# Editing a minibinder against a Solanaceae non-specific lipid-transfer protein

The target was a non-specific lipid-transfer protein from Solanaceae: MAKILIALFALSLILGQTNADIQCSDVISKVSSCEGYLLGKVAAPSPNCCFGLQDLAKVADDSQPDRQTICQCFKAAMQTFPVDFQKAKQLPQICHFKSTIPIEPNVDCSK

The starting binder had 89 residues: DDDDEEEEEEEEIEELIKEVMKRMLKRVIKKLEQKGLGDPEVIKEVEKAFKEMEEFLEKFVKENGMTEKEAFKMLLILVFNLDQFLEQL

Modelled complex:
Amino acid sequence: MAKILIALFALSLILGQTNADIQCSDVISKVSSCEGYLLGKVAAPSPNCCFGLQDLAKVADDSQPDRQTICQCFKAAMQTFPVDFQKAKQLPQICHFKSTIPIEPNVDCSK
Amino acid sequence: DDDDEEEEEEEEIEELIKEVMKRMLKRVIKKLEQKGLGDPEVIKEVEKAFKEMEEFLEKFVKENGMTEKEAFKMLLILVFNLDQFLEQL
Repeated sequence: MAKILIALFALSLILGQTNADIQCSDVISKVSSCEGYLLGKVAAPSPNCCFGLQDLAKVADDSQPDRQTICQCFKAAMQTFPVDFQKAKQLPQICHFKSTIPIEPNVDCSK
Repeated sequence: DDDDEEEEEEEEIEELIKEVMKRMLKRVIKKLEQKGLGDPEVIKEVEKAFKEMEEFLEKFVKENGMTEKEAFKMLLILVFNLDQFLEQL
């Protein structure tokens, strides 16, 4: 059973892609600069962190499938990484973007 | 001079890997229980597989001299692919 799960996981790395225009790899590239802020290592987000979030906010506004994909990517990350949610909730104000996606680990991405 | 910086970064990366693998394991176990697949023997094998993966990732990061940013990106990719896989169970 566990060997099957590992094999399917490895296979998904080779084959797995979503059908949305944006992919989680693109989301990762845009928010990777936010790591230090979200993990509590720095007090303020870098300019690159803010630029990436602003870009993702525009993409999410323009397309519901992309919004849903971005939401799912954030949800998975928030559930798996030790993210400081109080600091994450401040990003829309600090980085001057409008967030339509709730910053919560149990967010419902269908909405 | 940079030796101290490199050694501290490796410890931070190892801590990140351990925490991410722990949380991924919890997510996998929860999904298995939801699907009625949460036998104690299955869970034990999954725990073993995740421990082996954790050790592999720690070795992989060290052998490739990965920075914390690179390791963070790698772990995000693994998390998203696992999440996609779990949604298809």

All the structures and binding verdicts here came from computed predictions, with nothing measured.

1. We begin with binder edits V20Y, E45F and L78W. V20, in helix 1, rested on target F81; E45, in helix 2, grazed target A2; and L78, in helix 3, lay against target F9. The mutant was classed as reducing predicted affinity, so the starting design remained the running best. No reliable pose emerged. Three bulkier aromatic side chains may have crowded the interface.

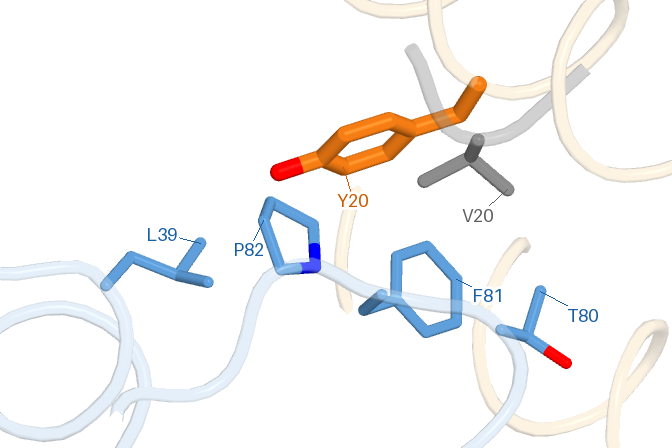
V20Y near target L39, T80, F81 and P82, with the old side chain gray, the new one orange and target residues blue. Dashes in these pictures mark polar contacts in a single prediction; the text counts only contacts that most of the models share.

2. Next came V46A, K69E and D83M. V46 in helix 2 brushed target A2 and L5, while in helix 3, K69 brushed target E35 and D83 met target A76. Scoring suggested better binding, and this became the running best. E69 hydrogen-bonded to target S32 and the backbone of S33, M83 stayed on target A76, and A46 had no steady contact. The new hydrogen bonds and an uncharged partner for alanine could both have helped.

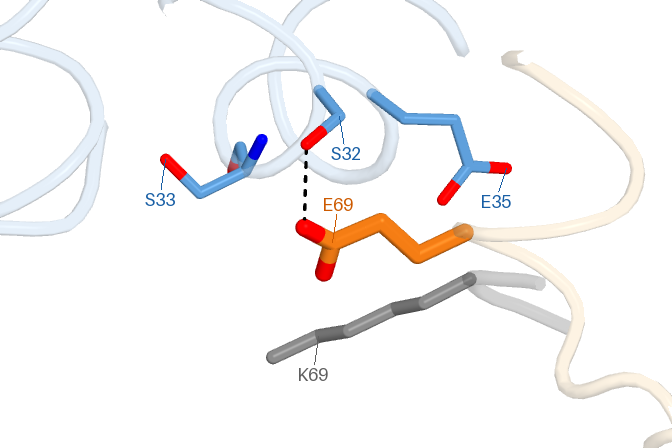
K69E beside target S32, S33 and E35.

3. Now take V20H, E52V and E69Q. V20 touched target F81, E52 in helix 2 had no steady partner, and E69 held those hydrogen bonds. Grafting these edits onto the running best greatly loosened its predicted grip, and they were dropped. The complex could not be placed reliably. Histidine may have suited F81 poorly, or glutamine may have accepted hydrogen bonds less well than glutamate.

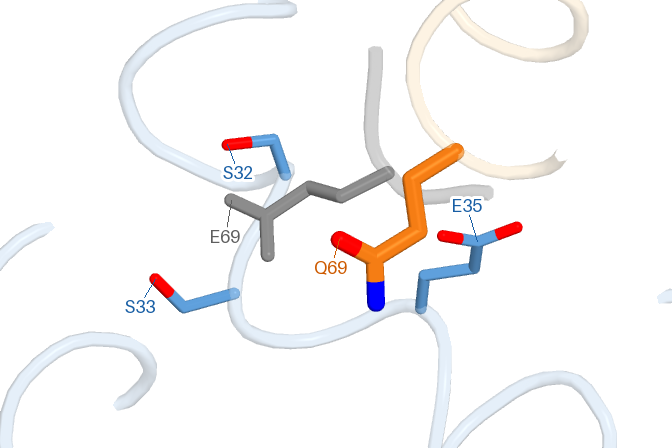
E69Q beside target S32, S33 and E35.

4. V20Q, V79A and F85E changed residues lying against target F81, T80 and L8, respectively, the latter two from helix 3. Under these edits, the modelled interface became much weaker, and the running best stood. There was no dependable pose. Each edit shrank a nonpolar side chain or made it polar, so lost hydrophobic contact was a plausible cause.

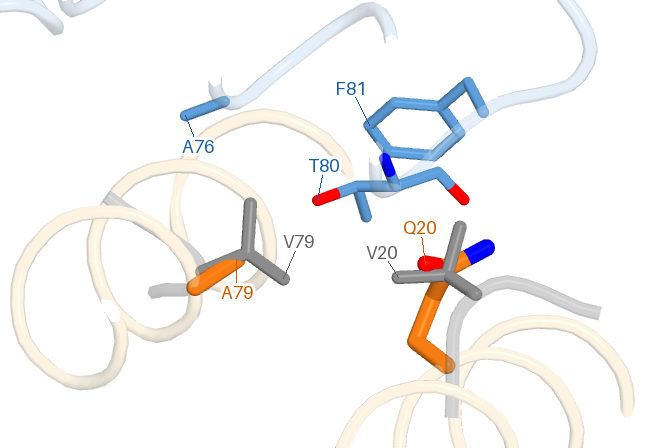
V20Q and V79A near target A76, T80 and F81.

5. F72L changed a single helix 3 residue, whose ring lay against target S32, E35 and F81. This mutant was classed as sharply reducing predicted affinity and was set aside. It gave no trustworthy pose. Leucine is hydrophobic too, which suggests that the ring's reach and flat shape mattered here.

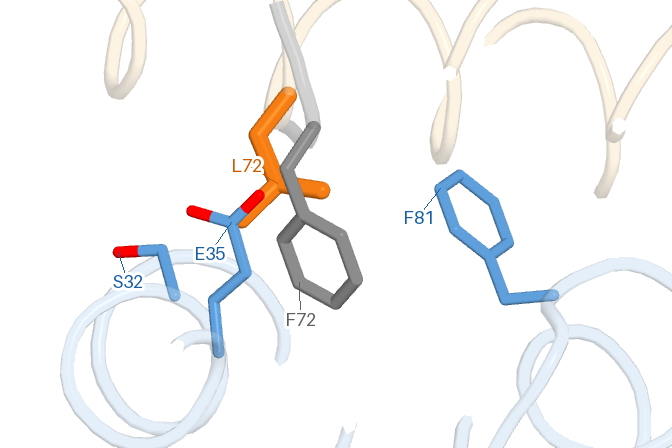
F72L with target S32, E35 and F81.

6. Consider E52G, F80M and F85Y. E52 had no steady partner, F80 in helix 3 sat against target C24, Q72, C73 and A76, and F85 touched target L8. Scoring suggested poorer binding, so nothing was kept. The pose was uncertain. Losing the ring at 80 could have cost packing, although glycine might also have destabilized helix 2.

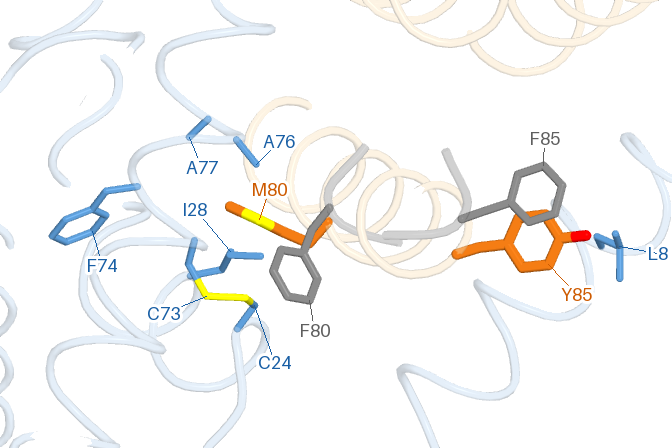
F80M and F85Y near target L8, C24, I28, C73, F74, A76 and A77.

7. K73I and L78Q both fell in helix 3, where K73 touched target I28 and L78 touched target F9. Grafting them on loosened the predicted grip, and the running best stayed. No convincing pose was found. Glutamine may have been too polar for F9, or branched isoleucine an awkward fit at 73.

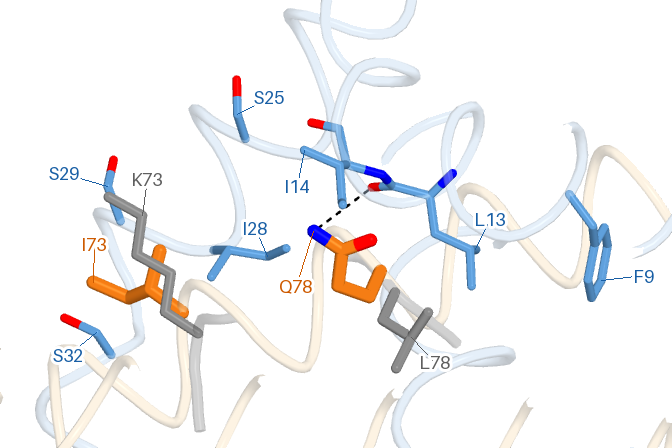
K73I and L78Q among target F9, L13, I14, S25, I28, S29 and S32.

8. F80Y added a hydroxyl to the ring that met target C24, Q72, C73 and A76. Under this edit, the modelled interface became stronger, giving a new running best. Y80 kept the same partners, and binder E45 gained contact with target M1. Tyrosine may have suited this partly polar patch, but no new hydrogen bond appeared to explain the gain.

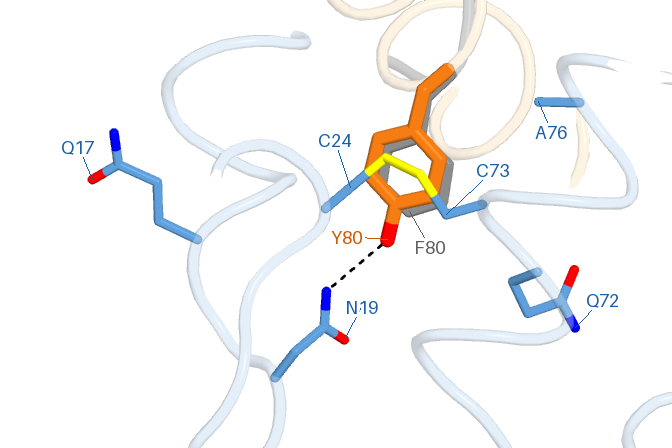
F80Y with target Q17, N19, C24, Q72, C73 and A76.

9. Then came K73A and I77Q, in helix 3. Both old residues touched target I28, and K73 now also reached target S32. The mutant was classed as enhancing predicted affinity, and both edits were carried forward. A73 only skimmed I28, while Q77 still lay against it. Binder E69 lost its hydrogen bonds, and binder L82 lost contact with target F9. The contacts did not explain the improvement, though alanine's small size and liking for helices may have helped.

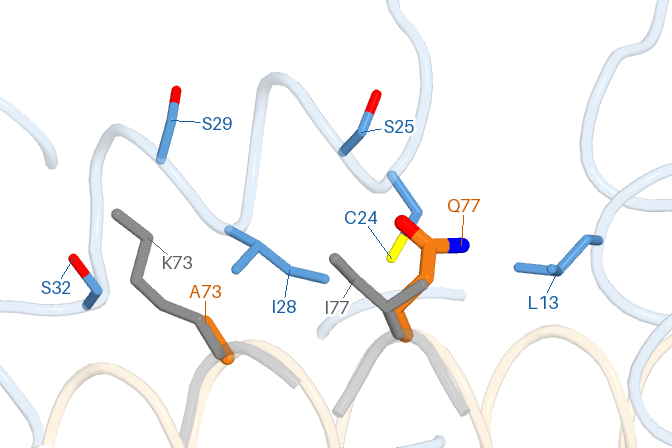
I77Q and K73A among target L13, C24, S25, I28, S29 and S32.

10. E5A and K31R changed helix 1 residues with no steady target contact. Scoring suggested essentially unchanged binding, and the running best was retained. Neither new side chain engaged the target, which probably explains the indifference.

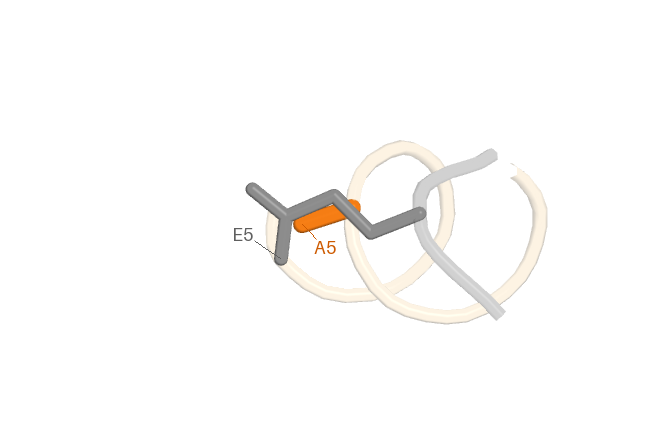
E5A, with no target residue close enough to draw.

11. Take R23Y, E52D and Y80K together. R23, in helix 1, lay along target T80, F81 and P82 and hydrogen-bonded to F81's backbone. E52 now bonded to the backbone of target A2, and Y80 occupied the patch around target C73. Grafting these edits on greatly loosened the predicted grip, so they were discarded. No credible pose remained. The edits may have broken either hydrogen bond, and lysine put a charge where a ring had packed.

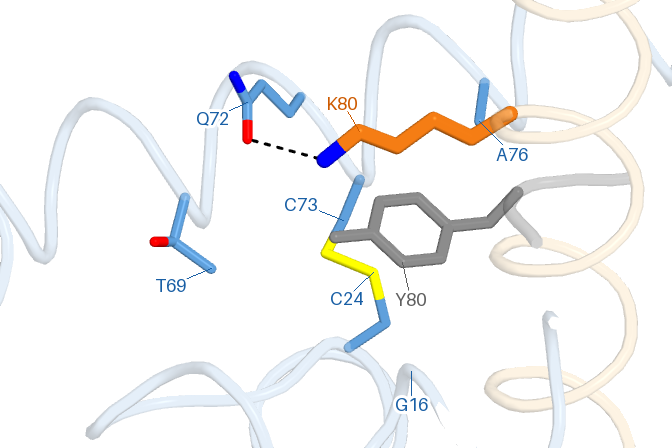
Y80K with target G16, C24, T69, Q72, C73 and A76.

12. R23Y appeared again, with A73F and N81M. R23 held the backbone of target F81, while in helix 3, A73 and N81 lightly touched target I28 and S12, respectively. Under these edits, the modelled interface became far weaker, and the running best held. The pose was unreliable. Losing R23 was a suspect shared with the previous mutant, but a large ring at 73 could also have clashed.

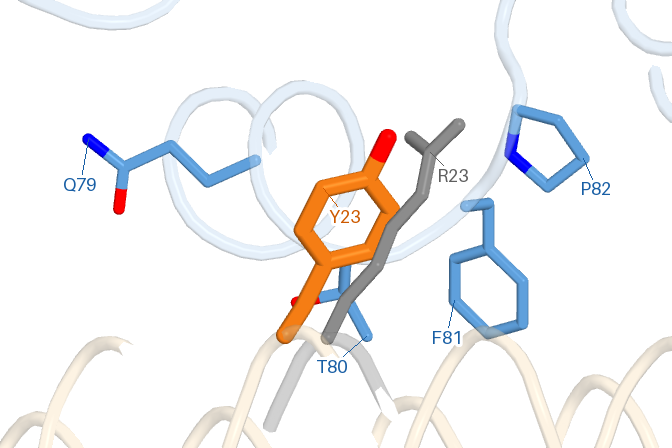
R23Y beside target Q79, T80, F81 and P82.

13. Now consider R27L and E68N. R27, in helix 1, hydrogen-bonded to target Q79. E68, in helix 3, formed a salt bridge with target K41 but sat close to the negatively charged target E35. The mutant was classed as enhancing predicted affinity and became the running best. L27 only grazed target Q79 and T80, N68 hydrogen-bonded to K41, and binder V42 gained contact with target M1. Asparagine plausibly removed the repulsion while keeping a link to K41, though R27L may have contributed.

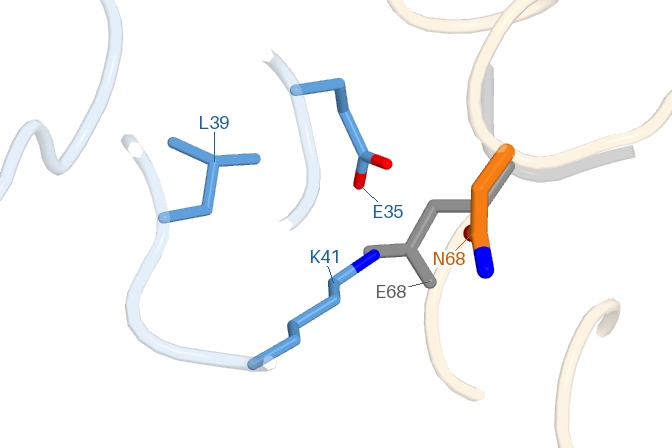
E68N beside target E35, L39 and K41.

14. L76M and N81E both lay in helix 3. L76 nestled among target I28, A76, A77 and F81, while N81 brushed target S12. Scoring suggested much poorer binding, and the pair was dropped. With no dependable pose, the cause was unclear; either methionine's flexibility or the added charge might have mattered.

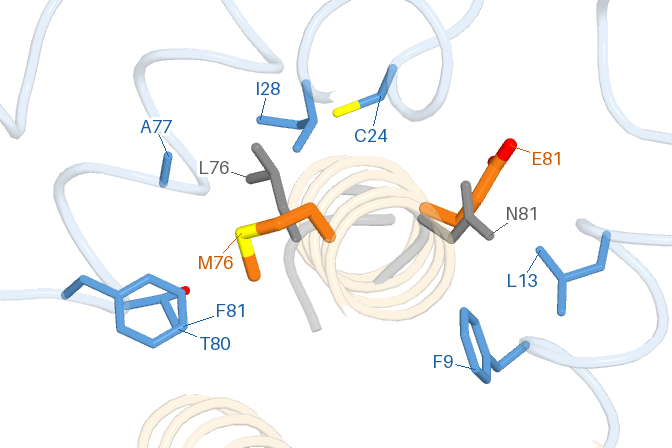
L76M and N81E among target F9, L13, C24, I28, A77, T80 and F81.

15. L76M and N81E returned with E10L, which changed a helix 1 residue lacking any steady target contact. Grafting all three on left the predicted grip about the same, so the running best stayed. M76 touched target I28, V31, C73, A77 and F81, and E81 skimmed target F9 and S12. Methionine could therefore fit. L10 had no steady partner, so the contacts did not explain the difference from the previous mutant.

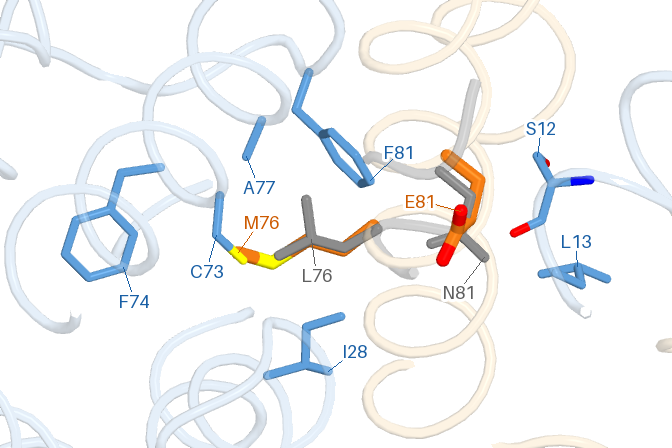
L76M and N81E among target S12, L13, I28, C73, F74, A77 and F81.

16. L76M was also tried alone, replacing the leucine that met target I28, A76, A77 and F81. Under this edit, the modelled interface became much weaker, and it was not kept. No reliable pose formed. Methionine thus seemed a fragile substitute, tolerated only when E10L and N81E both accompanied it.

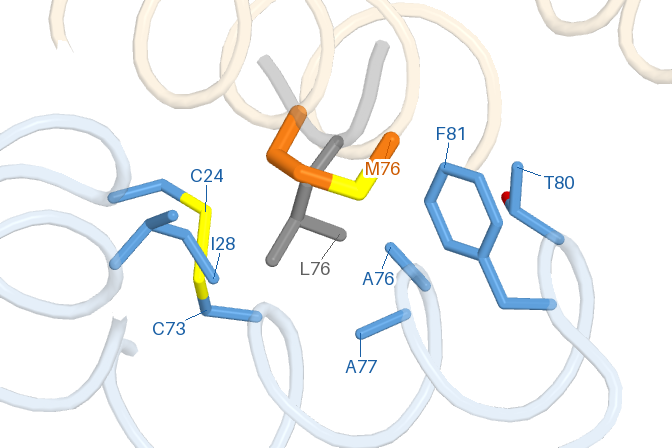
L76M among target C24, I28, C73, A76, A77, T80 and F81.

The overall best was mutant 13, carrying R27L, V46A, E68N, K69E, K73A, I77Q, F80Y and D83M. It had a confidently modelled interface and was predicted to bind far better than the start.

Its sequence was: DDDDEEEEEEEEIEELIKEVMKRMLKLVIKKLEQKGLGDPEVIKEAEKAFKEMEEFLEKFVKENGMTNEEAFAMLLQLVYNLMQFLEQL

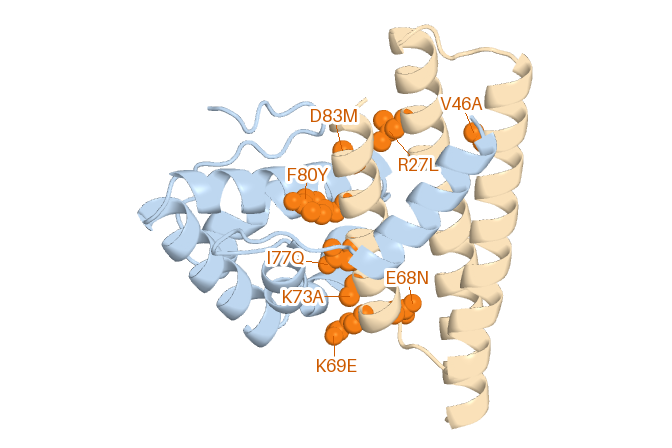
The whole final complex, with the target pale blue, the binder pale orange and side chains that differ from the start as orange spheres.

So what did this target want? The predictions favored a nonpolar cluster around target F81, built from binder L16, V20, F72, L75 and L76. Single edits supported phenylalanine over leucine at binder position 72, leucine over methionine at 76, and tyrosine over phenylalanine at 80, facing target C24, Q72, C73 and A76.

Evidence from combined edits was less direct. On the binder, it favored keeping R23 for the backbone of target F81, with neutral N68 beside target K41 and E35, E69 against target S32 and S33, small A73 and Q77 near target I28, and M83 on target A76. Binder E12 also kept its salt bridge to target K41 in the final model. The predictions discouraged larger or polar residues at binder position 20, bulk at 73, polar replacements for L78, and loss of the ring at 80, though each was tried only alongside other edits.